# An antibody Fv against a DUF2007 domain-containing protein

The starting design is an antibody Fv that sits across strands, loops and a helix of a DUF2007 domain-containing protein from a Bacteroidales bacterium. All structures and outcomes here are computed, not measured, and real binding may differ.

Target: MEQERTVVIREYDSPTEAAIVEGLLKANGIPCFLSNVHNPYPMPLGNSQINNVKLYVLEKDKDAAVALIENPPSED

Starting design: VH: QVQLVQSGPEVKKPGTSMKISCKASGFSFILATVQWVRQARGQRLEWIGWIAPVEDETNYAQKFQERVTITRDMSTSTAYMELSSLRSEDTAVYYCAADTTSNGGLEYWGQGTLVTVSS VL: DIQMTQSPSSLSASVGDRVTITCRASQSISSYLNWYQQKPGRAPKLLIYAASSLESGVPSRFSGSGSGTDFTLTISSLQPEDFATYYCQQSYSYPFTFGQGTKLEIK

The two are predicted to dock like this:
């Protein structure tokens, strides 16, 4: 198979919020990755991208992942 | 089925280099970290370094910074770790491991590669 | 580097016993603490991640607790297959260091 391509679909200031969204995607079978969750020294270097948590998914899953984030399943 | 299959054992002389391969299957390789850990006989697990998903950023323990290179080849789903200027103290079992959940827990481990450094 | 200190270094226990292993970090690591089981000649196996989350397929007799600097792994009813060495690891900051291990022997 050809190389998989990825896309950033969300950025978060809060690792806690990012982890909740990651859990949602994974519970629905969508693989994803959070950048910068293992950088415990969040001293800004003037570049906010270093401190932001980026949510990566496979490009093919972008639409499904965005739909889940925007319309999460209800238990009701 | 998830697998990490490492290259076979090596016997090396001091001052040379070794390079271990770690072939992955059964998960989205681009979205996983690959980390390298070693264990000398009777010793604790020692973290060597990692290669981050997507952009291939590497981080190495300072102890290895001048001697280690971690890379990966997306076309073969294979990660590599090369350690140069080998010493007898580098004799250990070397593991590759993967974290697919971003939680820092290493879910999947290779079988280990014994590297013996002796004169 | 964040130093991880486990206690005890070794222990012996009987089948059915409740076993507790502790891990202390040299500075706060929030809840970025993982526990592994390693049997002789085998790669480590993840048991607990994020201090208290049970990895899929791991028996419910294993549990983890703690945050900050003090963490505990508990086996509620020891089984013969639990003979192993147990390691904690922090995944808070580079390098992601391991504890020295706790060797659990089954009587």
């Amino acid at each position: 198979m050809e190389q998989e391509r990825t896309v950033v679909i969300r950025e978060y200031d809060s690792p806690t919020e990012a982890a909740i969204v990651e859990g949602l995607l994974k519970a629905n079978g969508i693989p994803c990755f959070l950048s910068n969750v293992h950088n415990p020294y969040p001293m800004p270097l003037g570049n906010s991208q270093i401190n932001n948590v980026k949510l990566y998914v496979l490009e093919k899953d972008k639409d499904a992942a965005v739909a889940l984030i925007e319309n999460p399943p209800s238990e009701d | 089925q998830v697998q990490l299959v490492q290259s076979g054992p090596e016997v090396k002389k001091p001052g040379t280099s070794m390079k271990i391969s770690c072939k992955a299957s059964g998960f989205s390789f681009i979205l996983a970290t690959v980390q390298w850990v070693r264990q000398a006989r009777g010793q604790r697990l020692e973290w060597i370094g990692w290669i981050a998903p997507v952009e291939d950023e590497t981080n190495y323990a300072q102890k290895f910074q001048e001697r280690v290179t971690i890379t990966r080849d997306m076309s073969t789903s294979t990660a590599y770790m090369e350690l140069s200027s080998l010493r007898s103290e580098d004799t250990a079992v070397y593991y590759c491991a993967a974290d697919t959940t971003s939680n820092g827990g290493l879910e999947y481990w290779g079988q280990g590669t014994l590297v013996t450094v002796s004169s | 580097d964040i130093q991880m200190t486990q206690s005890p270094s070794s222990l012996s226990a009987s089948v059915g016993d409740r076993v507790t292993i502790t891990c202390r970090a040299s500075q706060s690591i929030s809840s970025y603490l993982n526990w592994y089981q390693q049997k002789p000649g085998r790669a480590p196996k993840l048991l607990i991640y994020a201090a208290s989350s049970l990895e899929s397929g791991v028996p419910s007799r294993f549990s983890g607790s703690g945050s900050g600097t003090d963490f505990t792994l508990t086996i509620s009813s020891l089984q013969p297959e639990d003979f192993a060495t147990y390691y904690c690891q922090q995944s808070y900051s580079y390098p992601f260091t391991f504890g020295q291990g706790t060797k659990l022997e089954i009587k």

Numbering is sequential along each chain, and residues without a heavy-chain or light-chain label are the target's. Heavy-chain Leu31, in CDR-H1, lies on a largely hydrophobic patch of Thr6, Pro31, Cys32, Phe33, Tyr56 and Leu58, with CDR-H2 alongside. CDR-H3 hydrogen-bonds to the helix at Glu22 and Lys26, while heavy-chain Trp50 and CDR-L3 meet His38 in a loop.

## The His38 loop and the hydrophobic patch

The first candidate carries light-chain S93L and F96S in CDR-L3, where the serine has no steady partner and the phenylalanine rests on His38. It is predicted to bind about as well as the reference, meaning the best design so far, which stays unchanged. The leucine reaches Tyr41, perhaps offsetting the lost His38 packing.

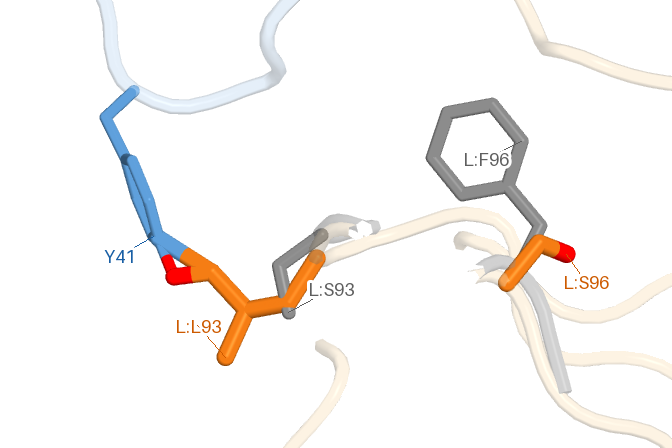
Light-chain S93L and F96S near Tyr41, with the old binder laid onto the new pose, old side chains gray, new ones orange and target residues blue. These views use one predicted model apiece and draw its polar contacts as dashes; the text follows the consensus of the predictions, so the two can differ.

Next, heavy-chain I30M and N103T replace residues that touch Thr6 and graze His38, respectively. The modelled engagement is about as tight, and neither is kept. Methionine extends to Glu4 and Leu58 without evident benefit.

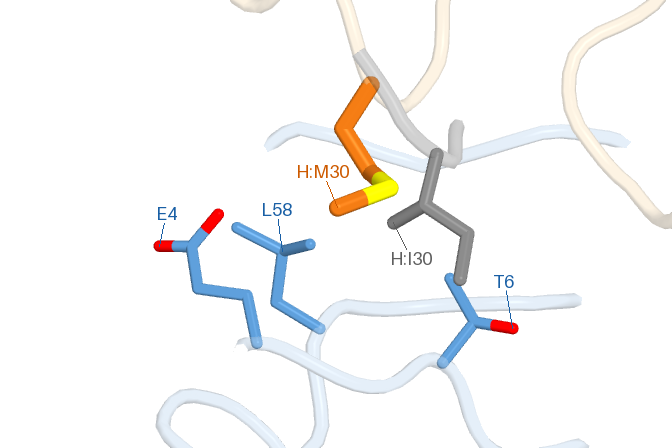
Heavy-chain I30M with Glu4, Thr6 and Leu58.

Heavy-chain I30T and L31I alter the Thr6 contact and its neighbour on the patch. This candidate is predicted to bind more strongly and becomes the reference. The pose shifts, the isoleucine adds Val57, and the threonine hydrogen-bonds to Glu4. A hydroxyl plausibly suits that carboxylate better than a hydrocarbon does, though neither substitution is tested alone.

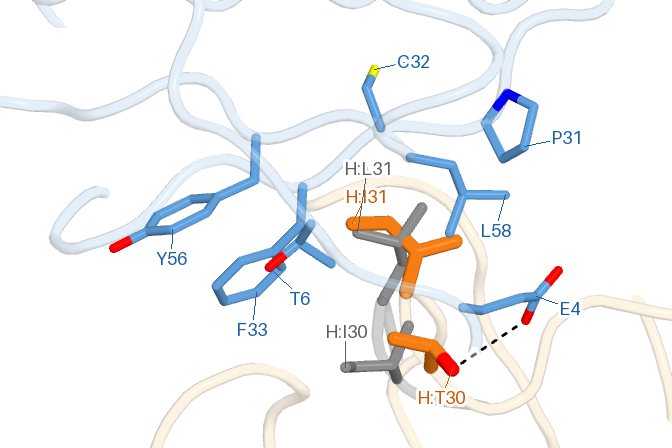
Heavy-chain I30T and L31I with Glu4, Thr6, Phe33 and Leu58.

Heavy-chain I31L and P53F come with light-chain Y92N; the old residues cover the patch, touch Phe33 and make a backbone hydrogen bond to His38, respectively. The computed grip tightens, and all three carry forward. Neither the phenylalanine nor the asparagine makes steady contact, but heavy-chain Val54 gains Phe33 and heavy-chain Glu55 bonds to Tyr56. Removing the proline may let CDR-H2 settle differently.

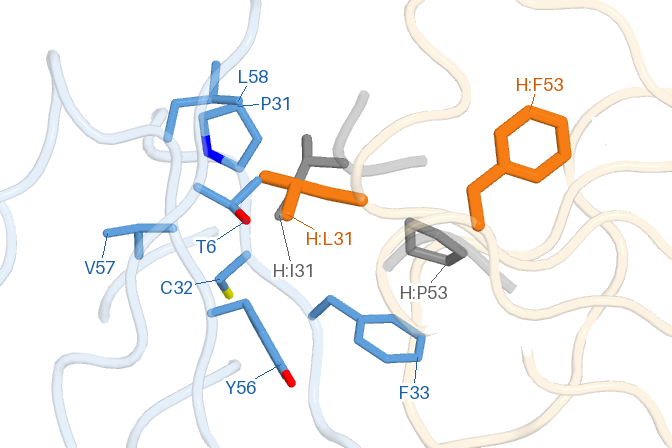
Heavy-chain I31L and P53F with Pro31, Phe33 and Tyr56.

## Around Glu4 and His38

Heavy-chain S28R and T30K replace two hydrogen-bond partners of Glu4. The prediction is a large loss in affinity. No reliable pose emerges, so contacts cannot explain it, but opposite charge alone appears insufficient beside Glu4.

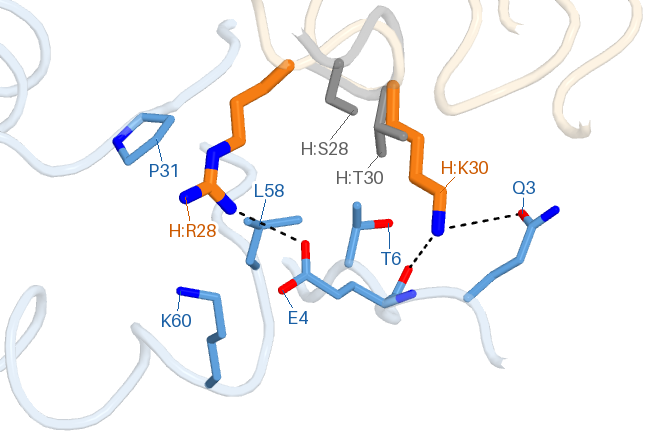
Heavy-chain S28R and T30K with Glu4, Thr6 and Lys60.

Heavy-chain T30L changes a Glu4 partner, while light-chain Y94N replaces a tyrosine that lies against His38 and Pro40 and bonds to the His38 backbone. The candidate loses predicted affinity. Leucine touches Glu4 and Thr6, but the hydrogen bonds to Glu4 disappear, and the asparagine finds no partner. Either loss could contribute.

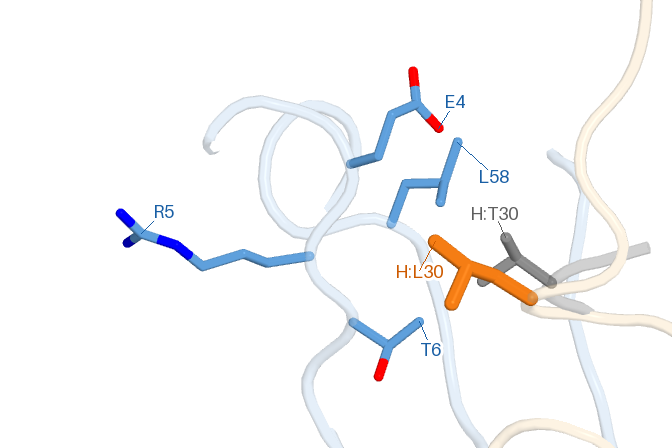
Heavy-chain T30L with Glu4, Thr6 and Leu58.

Light-chain Y94L replaces the same tyrosine, alongside heavy-chain D99T at a CDR-H3 aspartate that skims His38. This is a better binder in the model and becomes the reference. The leucine only brushes His38 and the new threonine has no stable contact, while heavy-chain Thr101 settles against Lys26. These contacts do not clearly explain the gain, but the tyrosine seems dispensable, which points toward Glu4 in the previous loss.

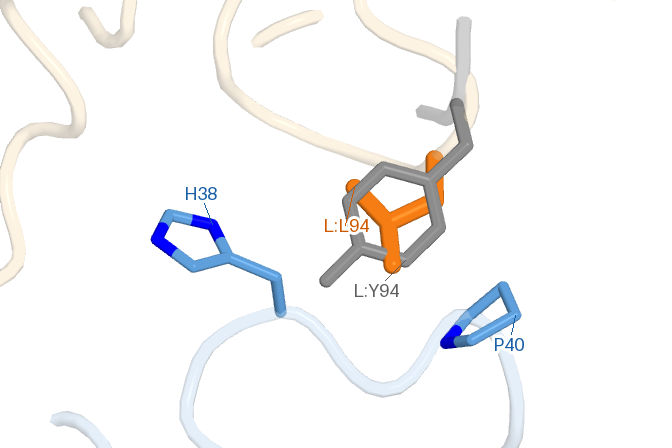
Light-chain Y94L with His38 and Pro40.

Light-chain S91P and F96M change residues that hold His38 by a backbone hydrogen bond and by packing. Predicted binding is about as tight, so the reference stands. Both interactions fade, but light-chain Asn92 now bonds to His38, possibly compensating.

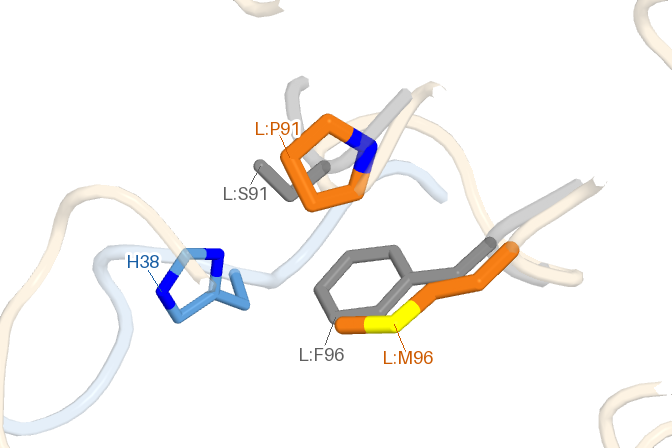
Light-chain S91P and F96M with His38.

## The strand face and the helix

Heavy-chain T30I and E55Y replace the residues bonded to Glu4 and Tyr56. The candidate is expected to bind more weakly. Isoleucine contacts Glu4 and Thr6, and tyrosine spreads over Phe33, Ser35 and Tyr56, but that packing apparently cannot repay the lost hydrogen bonds.

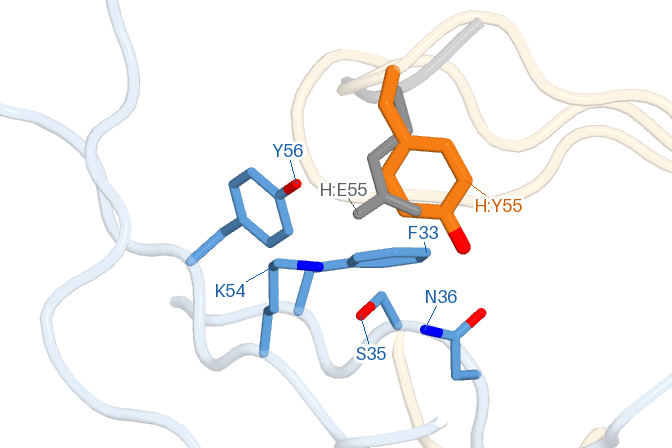
Heavy-chain E55Y with Phe33, Ser35 and Tyr56.

Heavy-chain L31I and T101S, with light-chain S91N, alter contacts to the patch, Lys26 and His38, respectively. The computed grip loosens sharply, leaving no trustworthy pose. The same isoleucine appeared in an earlier improvement, so the other substitutions or the changed surroundings may be responsible.

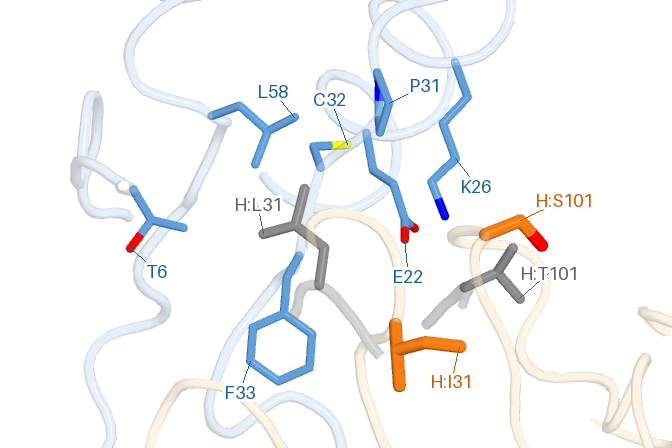
Heavy-chain L31I and T101S laid onto the earlier design's pose, with Glu22, Lys26 and Phe33.

Heavy-chain A52V and V54L enlarge two CDR-H2 residues on Phe33, the second also touching Thr6 and Tyr56. The result is a loss in modelled affinity. Both keep their partners, but heavy-chain Leu31 and heavy-chain Glu55 lose Tyr56, suggesting that the extra bulk displaces neighbours.

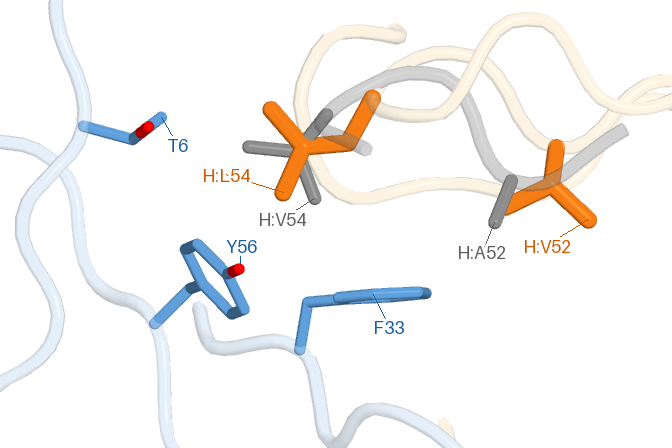
Heavy-chain A52V and V54L with Thr6, Phe33 and Tyr56.

Heavy-chain T33L and E57D change residues in glancing contact with Phe33 and Asn36. The candidate roughly keeps its predicted affinity and is not adopted. Leucine now leans on Phe33 and aspartate has no steady partner, so these positions seem fairly tolerant.

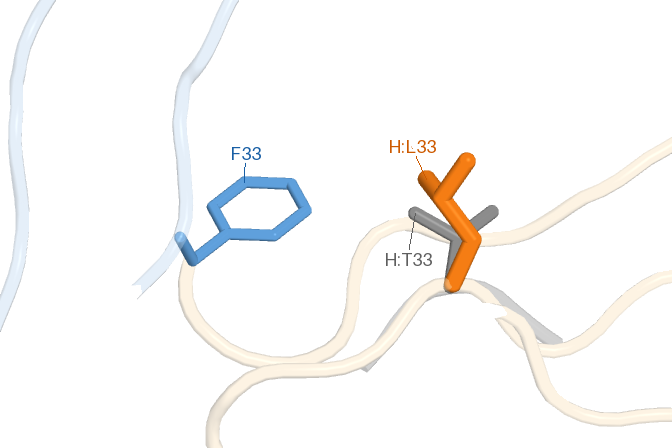
Heavy-chain T33L with Phe33.

Heavy-chain V54S and E55Y replace the valine on Thr6, Phe33 and Tyr56 and the glutamate bonded to Tyr56. The model makes this a far worse binder, without a dependable pose. The tyrosine allowed a pose earlier, so losing the valine's hydrophobic surface is a reasonable suspect.

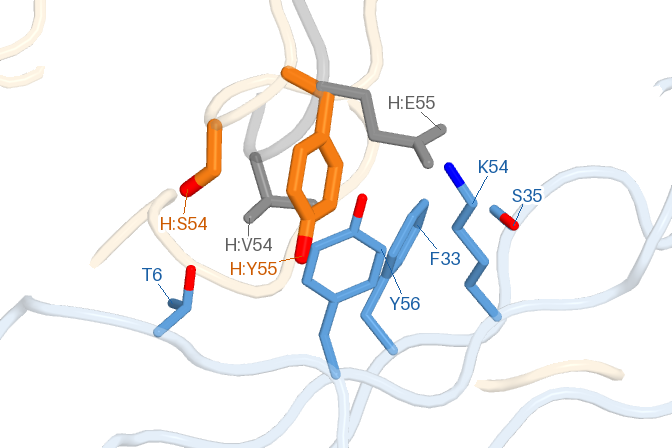
Heavy-chain V54S and E55Y laid onto the earlier design's pose, with Thr6, Phe33 and Tyr56.

## Across the heavy-chain footprint

Heavy-chain S28D, T30P and E57S change both Glu4 partners and the glutamate near Asn36. Engagement is predicted to be much less tight. Aspartate lies on Pro31, proline touches Glu4 without bonding, and serine makes no lasting contact. Removing hydrogen-bond donors while adding negative charge near a carboxylate is probably costly.

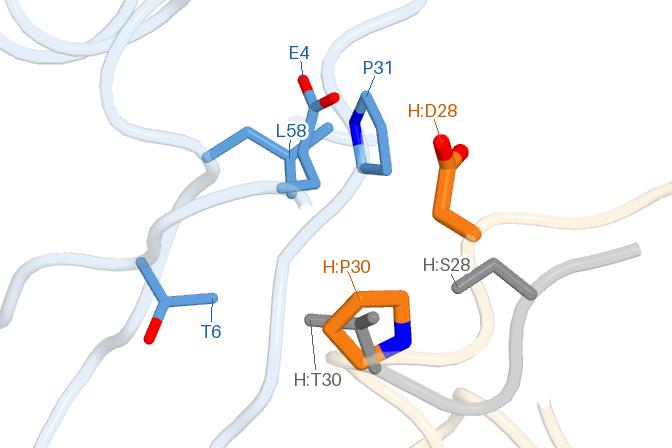
Heavy-chain S28D and T30P with Glu4 and Pro31.

Heavy-chain S28Y and A52T replace the serine bonded to Glu4 and the alanine on Phe33. All told, computed binding is weaker. Threonine keeps Phe33, but tyrosine lies against Pro31 and heavy-chain Thr30 also loses its Glu4 bond, again implicating that polar site.

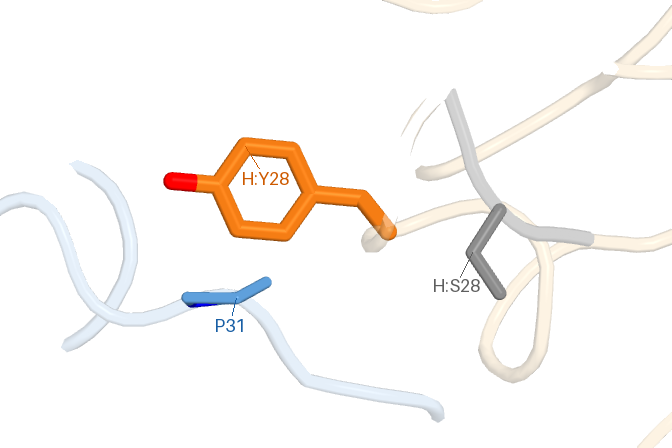
Heavy-chain S28Y with Pro31, the old binder laid onto the new pose.

Heavy-chain L31F and S102K alter the leucine on the patch and a serine that bonds to Glu22 and His38 and touches Val37. The predicted grip loosens greatly. Phenylalanine still covers the patch, but lysine keeps only Val37 and forms no salt bridge to Glu22. Lost hydrogen bonds, crowding or both may account for it.

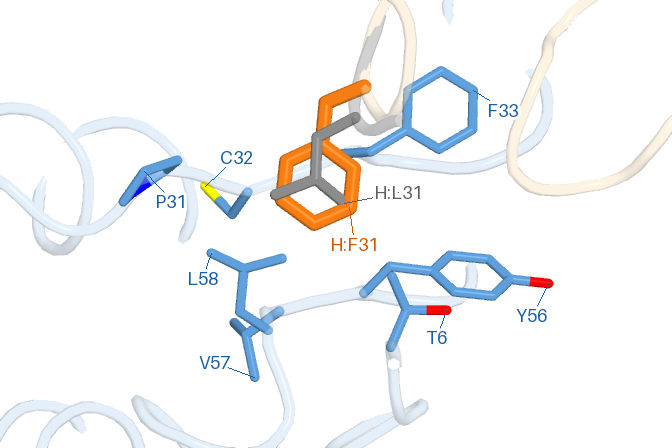
Heavy-chain L31F with Pro31, Phe33, Tyr56 and Leu58.

Heavy-chain V54F, T100Y and T101Q enlarge the valine on the strands and two threonines that meet Lys26. The calculation gives a large loss in affinity. With no credible pose to inspect, crowding is only a guess.

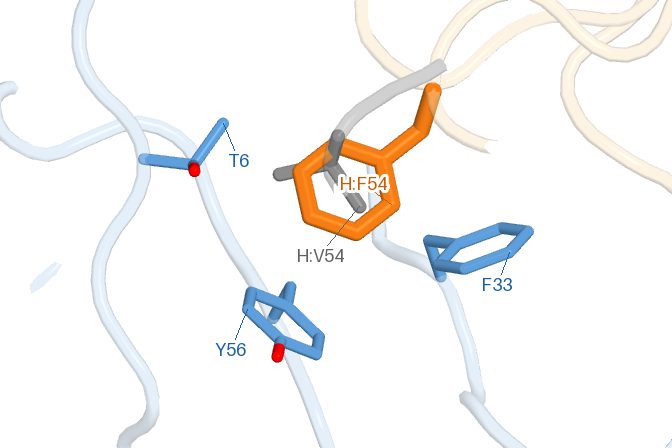
Heavy-chain V54F with Thr6, Phe33 and Tyr56.

## The whole interface

The best design carries heavy-chain I30T, P53F and D99T with light-chain Y92N and Y94L. It is predicted to bind far better than the start, with moderate confidence in the interface.

Final design: VH: QVQLVQSGPEVKKPGTSMKISCKASGFSFTLATVQWVRQARGQRLEWIGWIAFVEDETNYAQKFQERVTITRDMSTSTAYMELSSLRSEDTAVYYCAATTTSNGGLEYWGQGTLVTVSS VL: DIQMTQSPSSLSASVGDRVTITCRASQSISSYLNWYQQKPGRAPKLLIYAASSLESGVPSRFSGSGSGTDFTLTISSLQPEDFATYYCQQSNSLPFTFGQGTKLEIK

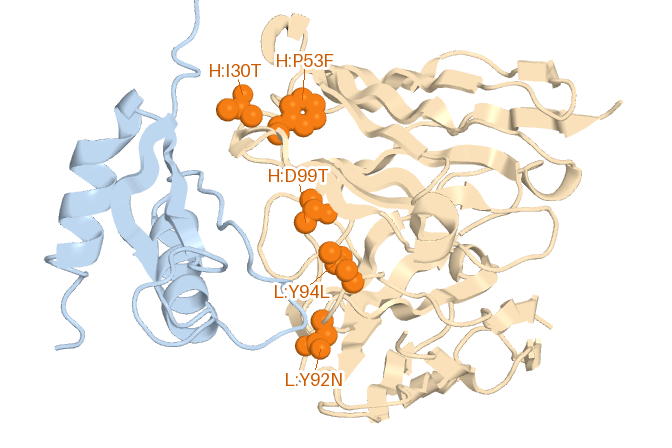
The final complex, with the target pale blue, the binder pale orange and side chains that differ from the start as orange spheres.

Because substitutions always come in groups, the preferences at single positions are inferences. The predictions favor small hydroxyl side chains facing Glu4, as in heavy-chain Ser28 and heavy-chain Thr30. Around Phe33 and Tyr56 they favor modest aliphatic residues, namely leucine, alanine and valine at heavy-chain positions 31, 52 and 54, with heavy-chain Glu55 as a hydrogen-bond partner for Tyr56. Small polar residues at heavy-chain positions 100 to 102 suit Glu22 and Lys26. His38 is held by heavy-chain Trp50, light-chain Ser91 and light-chain Phe96, though the light-chain side is more forgiving.

The predictions disfavor long basic side chains opposite Glu4 or Glu22, extra bulk at the close CDR-H2 and CDR-H3 contacts, and giving up heavy-chain hydrogen bonds merely to gain packing.